Mutations in a nanobody against a TonB C-terminal domain-containing protein

A lone tryptophan, set in a helix alongside two glycines and a phenylalanine, marks the binding site on this TonB C-terminal domain-containing protein from Pseudomonadota. The binder is a 125-residue nanobody. All structures and binding effects described here are computed, not measured.

Target sequence: MILALLLQTAMPPMPAWDMMPPLRLREERHVSAESSQFVAGEYAQGHCARPGAMPHLSLDVALLIDHDGTVAASVPRAIDCPTVEQFAAGLATGWARGNLARRARRIGWYRLRLDFDWTG

Starting nanobody: QVQLVESGGGLVQTGGSLRLSCAASGRTSDIFNVGWFRQAPGKEREFVSSIFIEIGAPFYANSVKGRFTISRDNAKNTVYLQMNSLKAEDTAVYYCAAGTTTSSDGDPFGGFDYWGQGTQVTVSS

A model of the two together, with the target as the first chain:
Amino acid sequence: MILALLLQTAMPPMPAWDMMPPLRLREERHVSAESSQFVAGEYAQGHCARPGAMPHLSLDVALLIDHDGTVAASVPRAIDCPTVEQFAAGLATGWARGNLARRARRIGWYRLRLDFDWTG
Amino acid sequence: QVQLVESGGGLVQTGGSLRLSCAASGRTSDIFNVGWFRQAPGKEREFVSSIFIEIGAPFYANSVKGRFTISRDNAKNTVYLQMNSLKAEDTAVYYCAAGTTTSSDGDPFGGFDYWGQGTQVTVSS
């Protein structure tokens, strides 16, 4: 009972961002114009703590990959903008599902970069 | 190969509440996000709310923020839209939509591949 509970709740610690290998996808994914517009809107409406940024954002998400490409955890890089952070975590999780290159199927933490661009 | 069935629509007075349900069946493990859209007569279909199924992160159109709440019950493969403080402007057919990672790129605002038939919501004064 106790051992089984510990195994159910245990999660390996996330390494430093620069120590995580990049997650390699079988099919490359790209942030849609609609997704970039959402991020731009969050900055324009003041929902992010930092004032308006350049018309682009690069945001890393850490993904804990388990057996068969299951995403066991997703941790967006903190940029003091919870709505954009949660959005990026959702996108990265969706990009990874069923889409890992064979080399990226080993259990562990990986990082995935999302590039949002709203230059007109 | 995903089927969506909406329910919970009806007639309600201004200020009232309704709860819409979207029951998913078929290959539900492929669903990444679920959204609610609405279309009033003579208007284009518009985004209302969406949720990333795995992490439970919700998103709302500005017109419904604070009044509507989207939630999910993954055990039942069902997404709910709780609609409070309803206004005449909320009158529309409400559609549930679902996206997979392949077709939607996970976009909570567009790229949905599967749609329900819709449920009518009418708000009267």

Residues are numbered sequentially along each chain, not by an antibody convention. Each step mutates the parent sequence, meaning the best design so far.

Step 1. In the Thr101→Ala variant, predicted recognition of the target is about equal to that of the parent sequence. The CDR3 threonine rests against target Gly94 and Arg97, whereas alanine only grazes these and Arg29. That packing apparently adds little here, and threonine stays.

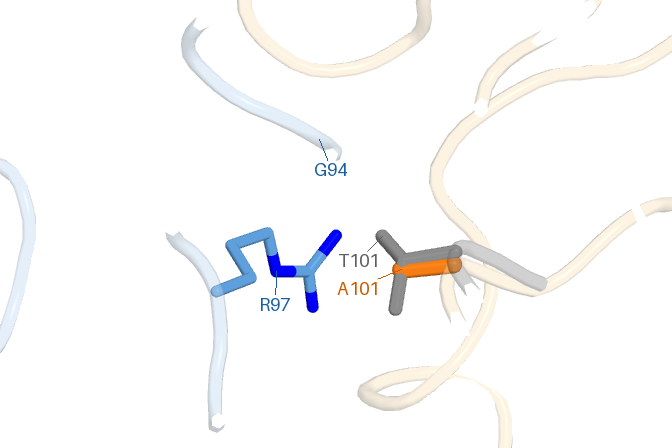
Thr101→Ala beside target Gly94 and Arg97, with the old side chain gray, the new one orange and target residues blue, as in every close-up. Each close-up shows one of several predicted models, with close polar atoms joined by dashes; some don't hold up in repeat predictions, and the text doesn't count them.

Step 2. With Glu54→Asn, affinity for the target will probably decrease. This CDR2 glutamate forms a salt bridge with target Arg97, and the variant cannot be placed reliably on the target. Asparagine is shorter and neutral, so lost reach or lost charge could be responsible. Glutamate is kept.

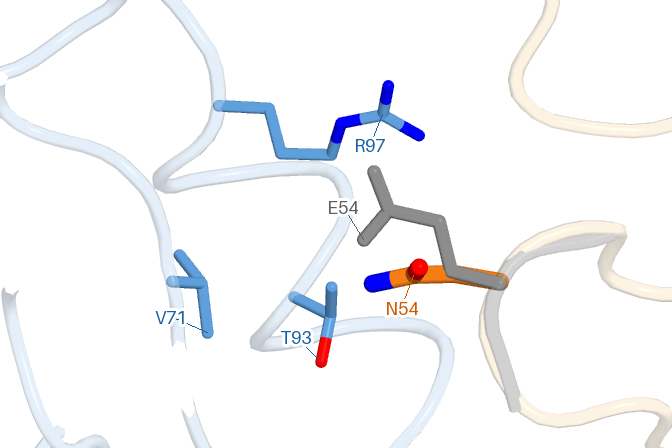
Glu54→Asn with target Val71, Thr93 and Arg97.

Step 3. The Asp107→Ser variant is predicted to bind far more strongly than the parent sequence. The CDR3 aspartate hydrogen-bonds to target Ser32 but lies near the like charge of Glu34, while serine only brushes Glu34, Ser35 and Leu91. Binder Asp105 now hydrogen-bonds to the side chain and backbone of target Ser32, and binder Glu54 settles against Thr93. Relieving the repulsion and freeing Ser32 probably both help. The mutation is carried forward.

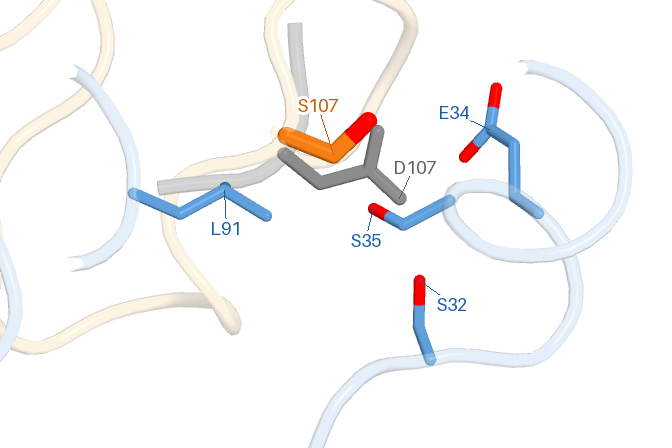
Asp107→Ser among target Ser32, Glu34, Ser35 and Leu91.

Step 4. After Asp105→Thr, modelled binding deteriorates sharply. In the parent sequence, this CDR3 aspartate hydrogen-bonds to target Ser32 and Ser35, lies against Ser32, and bonds through its backbone to Trp95. The variant yields no dependable complex, which suggests that in this sequence nothing makes up for the carboxylate's hydrogen bonds. The parent sequence is unchanged.

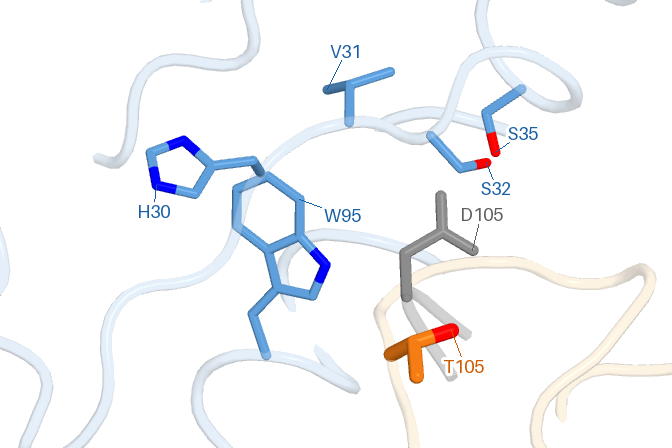
Asp105→Thr with target His30, Val31, Ser32, Ser35 and Trp95.

Step 5. In the Asp105→Glu variant, predicted recognition is much poorer than in the parent sequence. The bonds to target Ser32, Ser35 and Trp95 disappear, and the carboxylate ends up near target Glu34. The extra methylene seems to carry the charge past the serines and toward a repelling neighbor. Aspartate stays.

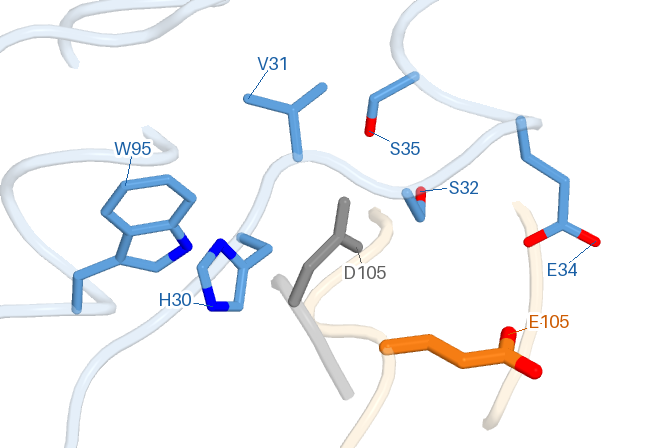
Asp105→Glu with target His30, Val31, Ser32, Glu34, Ser35 and Trp95.

Step 6. With Ser107→Thr, affinity is expected to fall steeply. Serine lightly touches target Glu34, Ser35 and Leu91, and threonine is just as loosely engaged with Ser32, Glu34 and Ser35. These contacts do not explain the loss, although a branched side chain may fit the loop poorly. Serine is retained.

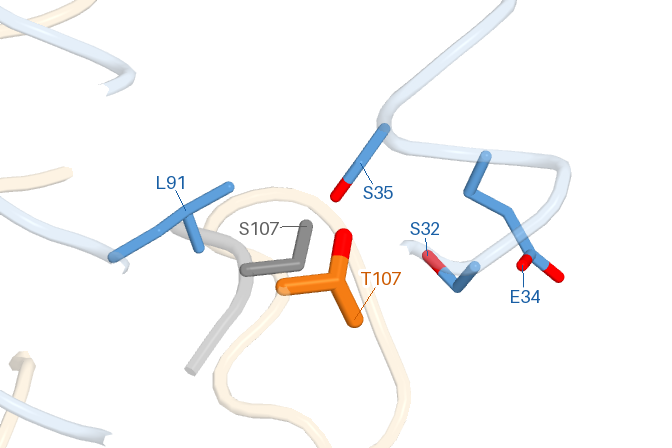
Ser107→Thr among target Ser32, Glu34, Ser35 and Leu91.

Step 7. The Pro108→Val variant is predicted to bind less strongly than the parent sequence. Either residue at this CDR3 position lies against target Phe87, but with valine, binder Asp105 loses its backbone hydrogen bond to Trp95. The proline ring may hold the loop in shape as well as supply a nonpolar contact, and it is kept.

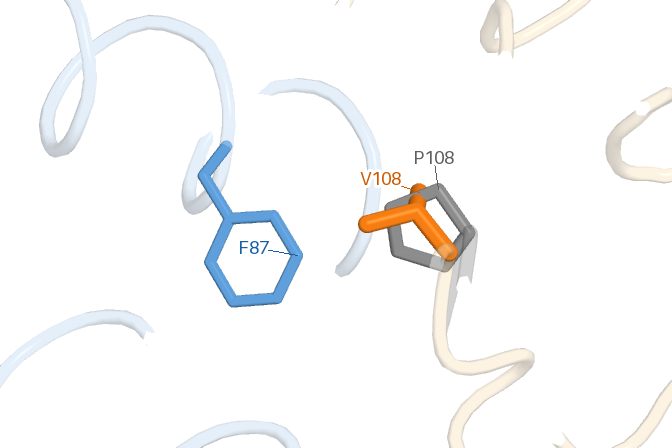
Pro108→Val against target Phe87.

Step 8. Modelled binding worsens greatly after Asp105→Ser. The aspartate's network with target Ser32, Ser35 and Trp95 gives way to an uncertain placement of the nanobody. A small hydroxyl side chain presumably cannot stand in for the carboxylate in this setting, and the mutation is dropped.

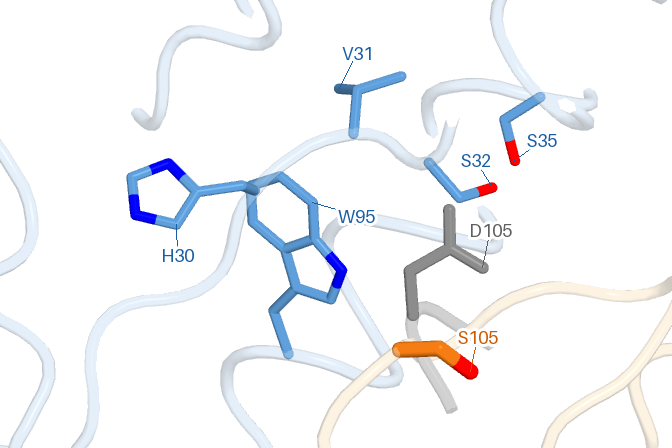
Asp105→Ser with target His30, Val31, Ser32, Ser35 and Trp95.

Step 9. In the Phe32→Ile variant, predicted recognition is improved over the parent sequence. This CDR1 residue of the binder sits on target Gly94 both before and after, so the contacts do not account for the gain. Glycine leaves the helix backbone exposed, and a more compact hydrophobic group may fit it more comfortably. The variant becomes the parent sequence.

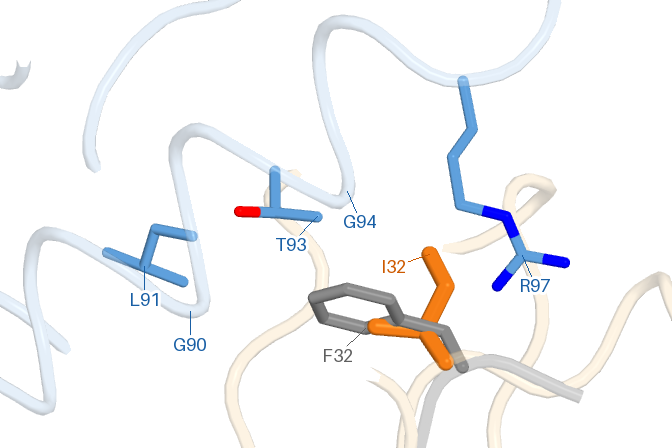
Phe32→Ile near target Gly90, Leu91, Thr93, Gly94 and Arg97.

Step 10. With Glu54→Asp, affinity will probably drop markedly. Glutamate now packs against target Thr93, and the aspartate variant has no trustworthy bound arrangement. The charge is preserved, so together with step 2 this points to side-chain length as important. Glutamate remains.

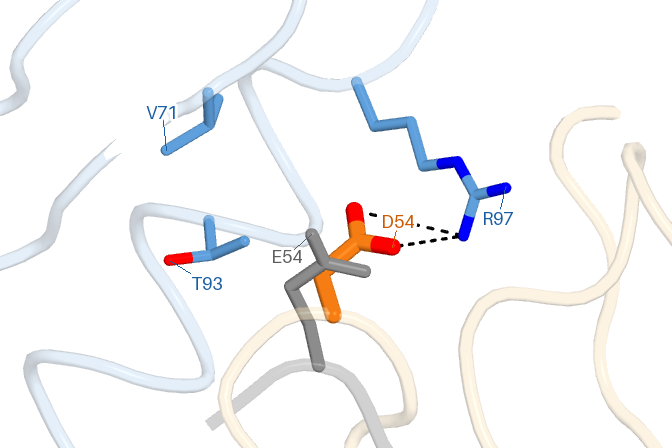
Glu54→Asp with target Val71, Thr93 and Arg97.

Step 11. The Pro108→Tyr variant is predicted to bind far more weakly than the parent sequence. Proline lies on target Phe87, but with tyrosine no convincing complex emerges. Like valine, tyrosine removes the backbone constraint, and its bulk may also crowd the interface. Proline stays.

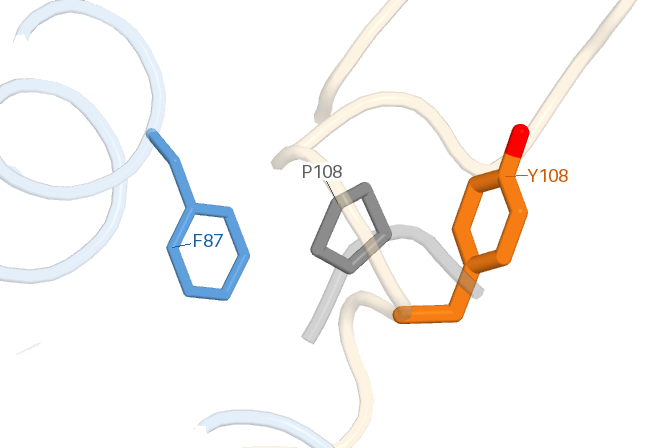
Pro108→Tyr by target Phe87.

Step 12. After Thr101→Val, modelled binding remains comparable. Threonine at this stage only skims target Arg29, Gly94 and Arg97. Valine packs against Arg29 and Gly94, and binder Gly110 gains a backbone hydrogen bond to Glu34. The added contacts bring no clear predicted benefit, so the parent sequence stands.

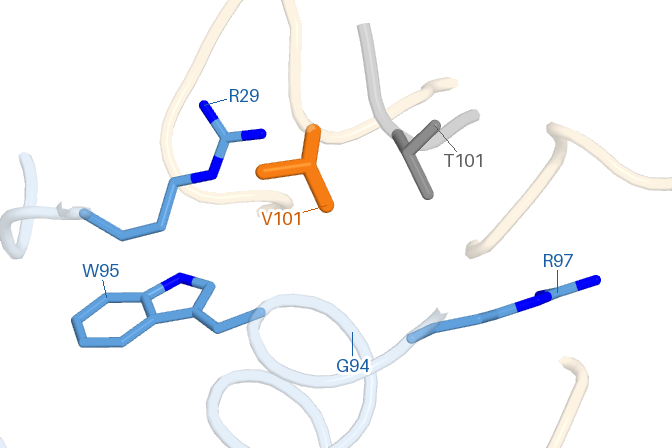
Thr101→Val with target Arg29, Gly94, Trp95 and Arg97.

Step 13. In the Ser107→Asp variant, predicted recognition is far poorer than in the parent sequence. In place of serine's light contacts, the restored aspartate hydrogen-bonds to target Ser32, packs against it and again approaches Glu34. Binder Asp105 loses its own bonds and packing with that serine. This mirrors step 3 and supports both repulsion and competition for Ser32 as causes. Serine is kept.

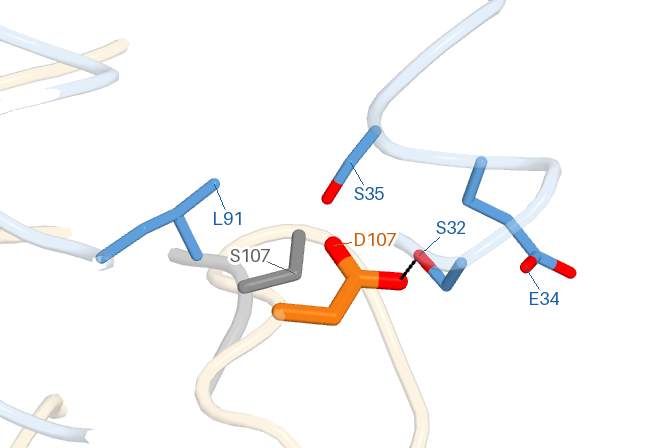
Ser107→Asp among target Ser32, Glu34, Ser35 and Leu91.

Step 14. With Ala57→Met, affinity is expected to stay about the same. The CDR2 alanine hardly reaches target Gln86, whereas methionine lies across Thr83, Gln86 and Phe87. Binder Thr101 gains packing on Arg97, but binder Ile55 loses its contact with Ala89. Gains and losses may cancel, and the mutation is not adopted.

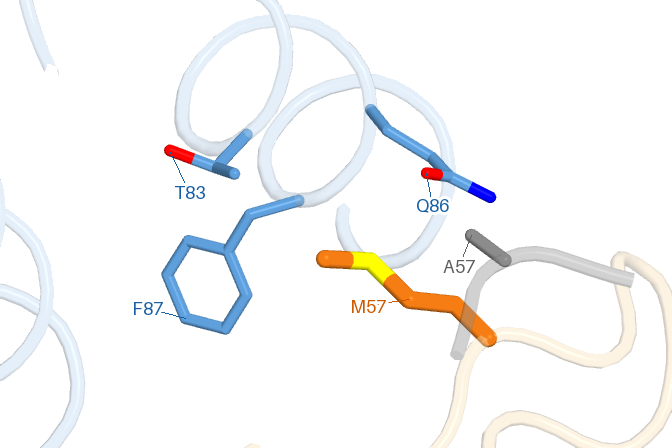
Ala57→Met along target Thr83, Gln86 and Phe87.

Step 15. The Phe52→Trp variant is predicted to bind much less strongly than the parent sequence. This CDR2 phenylalanine fits against target Phe87, Gly90 and Leu91, and the variant cannot be docked with confidence. The indole is probably too large for the hollow that the glycine leaves. Phenylalanine is retained.

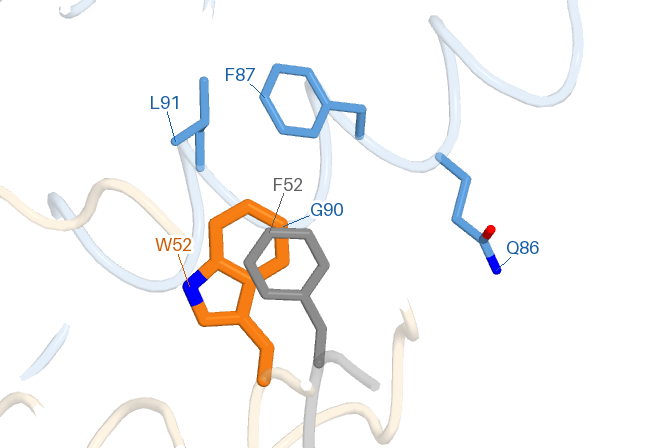
Phe52→Trp with target Gln86, Phe87, Gly90 and Leu91.

Step 16. After Asp105→Thr, now on a parent sequence carrying Ile32, modelled binding improves. Threonine gives up the aspartate's hydrogen bonds to target Ser32 and Ser35, packs against His30 and Ser32, and keeps the backbone bond to Trp95. Nearby, binder Ser103 bonds through its backbone to target Arg29, Ser104 pairs backbone to backbone with His30, and Thr101 packs on Arg97. This pairing with the target loop plausibly outweighs the lost bonds. Only Phe32→Ile separates this background from that of step 4, so the effect appears to depend on that mutation, though the contacts do not show how. Threonine is carried forward.

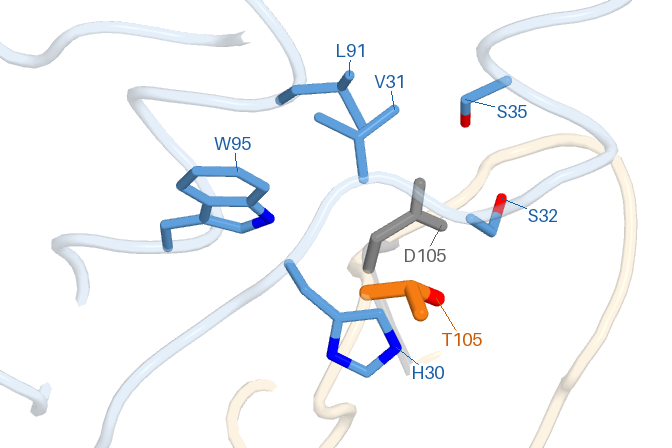
Asp105→Thr with target His30, Val31, Ser32, Ser35, Leu91 and Trp95.

Step 17. In the Thr101→Val variant, predicted recognition is much poorer than in the parent sequence. Threonine now bonds through its backbone to target Arg29 and packs against Arg97, and with valine the binding mode becomes uncertain. The same swap is neutral in step 12, so the arrangement that accompanies Thr105 seems more demanding here. Thr101 stays.

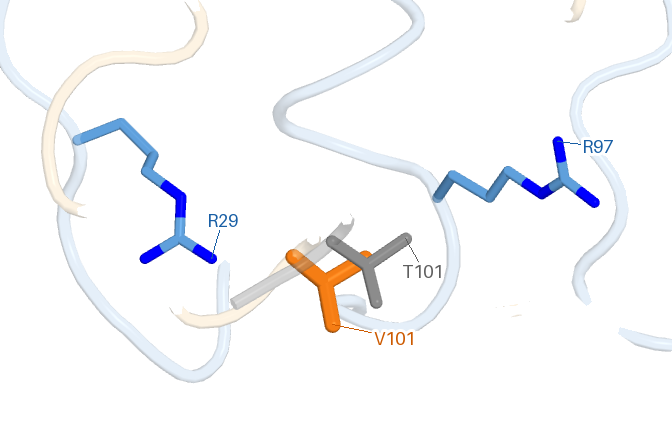
Thr101→Val with target Arg29 and Arg97.

Step 18. With Thr101→Ile, affinity will probably decrease greatly. Isoleucine loses the bond to target Arg29 and only grazes Arg97. Binder Ser104 and Thr105 both lose their hold on His30, and Phe109 no longer packs on Glu34. Valine and isoleucine both lack threonine's hydroxyl, which may help position CDR3 in this arrangement. The mutation is not kept.

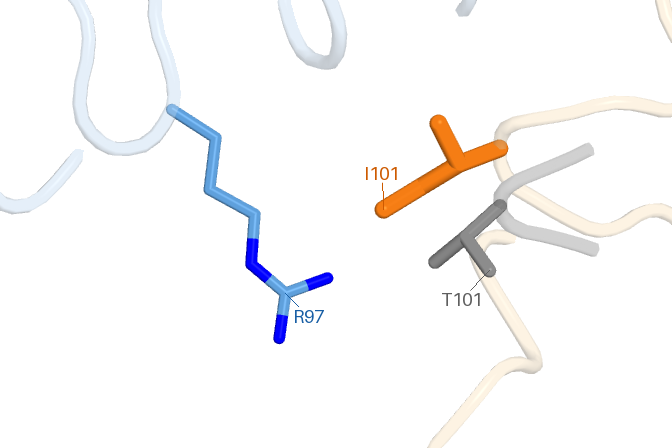
Thr101→Ile near target Arg97, with the old binder superimposed on the new pose.

The best design is that of step 16, carrying Phe32→Ile + Asp105→Thr + Asp107→Ser. It is predicted to bind far better than the starting nanobody, and its interface is modelled with confidence.

Final nanobody: QVQLVESGGGLVQTGGSLRLSCAASGRTSDIINVGWFRQAPGKEREFVSSIFIEIGAPFYANSVKGRFTISRDNAKNTVYLQMNSLKAEDTAVYYCAAGTTTSSTGSPFGGFDYWGQGTQVTVSS

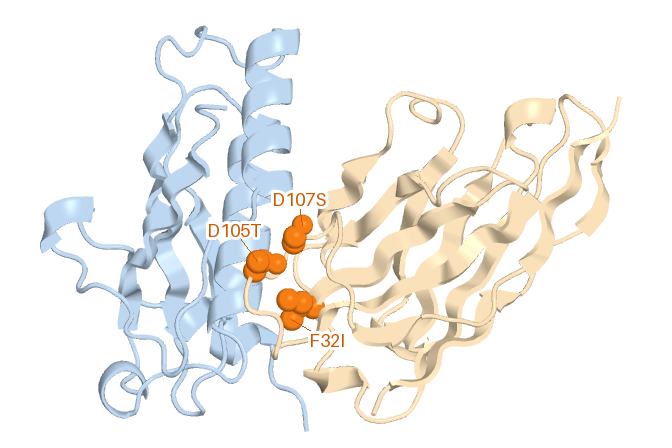
The final complex, with the target pale blue, the binder pale orange and side chains that differ from the start as orange spheres.

The predictions favor closely fitted nonpolar side chains over the target's helical surface. Binder Phe52 covers Phe87, Gly90 and Leu91, Ile55 covers Ala89 and Gly90, and Ile32 covers Gly94. Binder Phe59 and Phe109 meet Phe38 and Phe87, with the rigid Pro108 also on Phe87. At binder position 54, the full length of glutamate is preferred beside target Thr93.

Along the target's loops, the predictions favor backbone hydrogen bonds, from binder Ser29 and Ile31 to Arg97, from Thr101 and Ser103 to Arg29, and from Ser104 to His30. Threonine is preferred at binder position 105, where its backbone bonds to Trp95, but only with Ile32 present. Position 107 does best with a small, neutral serine.

The predictions disfavor a carboxylate close to target Glu34, a larger ring at binder position 52, a shorter side chain at 54, threonine at 107, and valine or tyrosine at 108. Once Thr105 is in place, they also disfavor valine or isoleucine at 101, so a substitution tolerated in one background needs checking again in the next.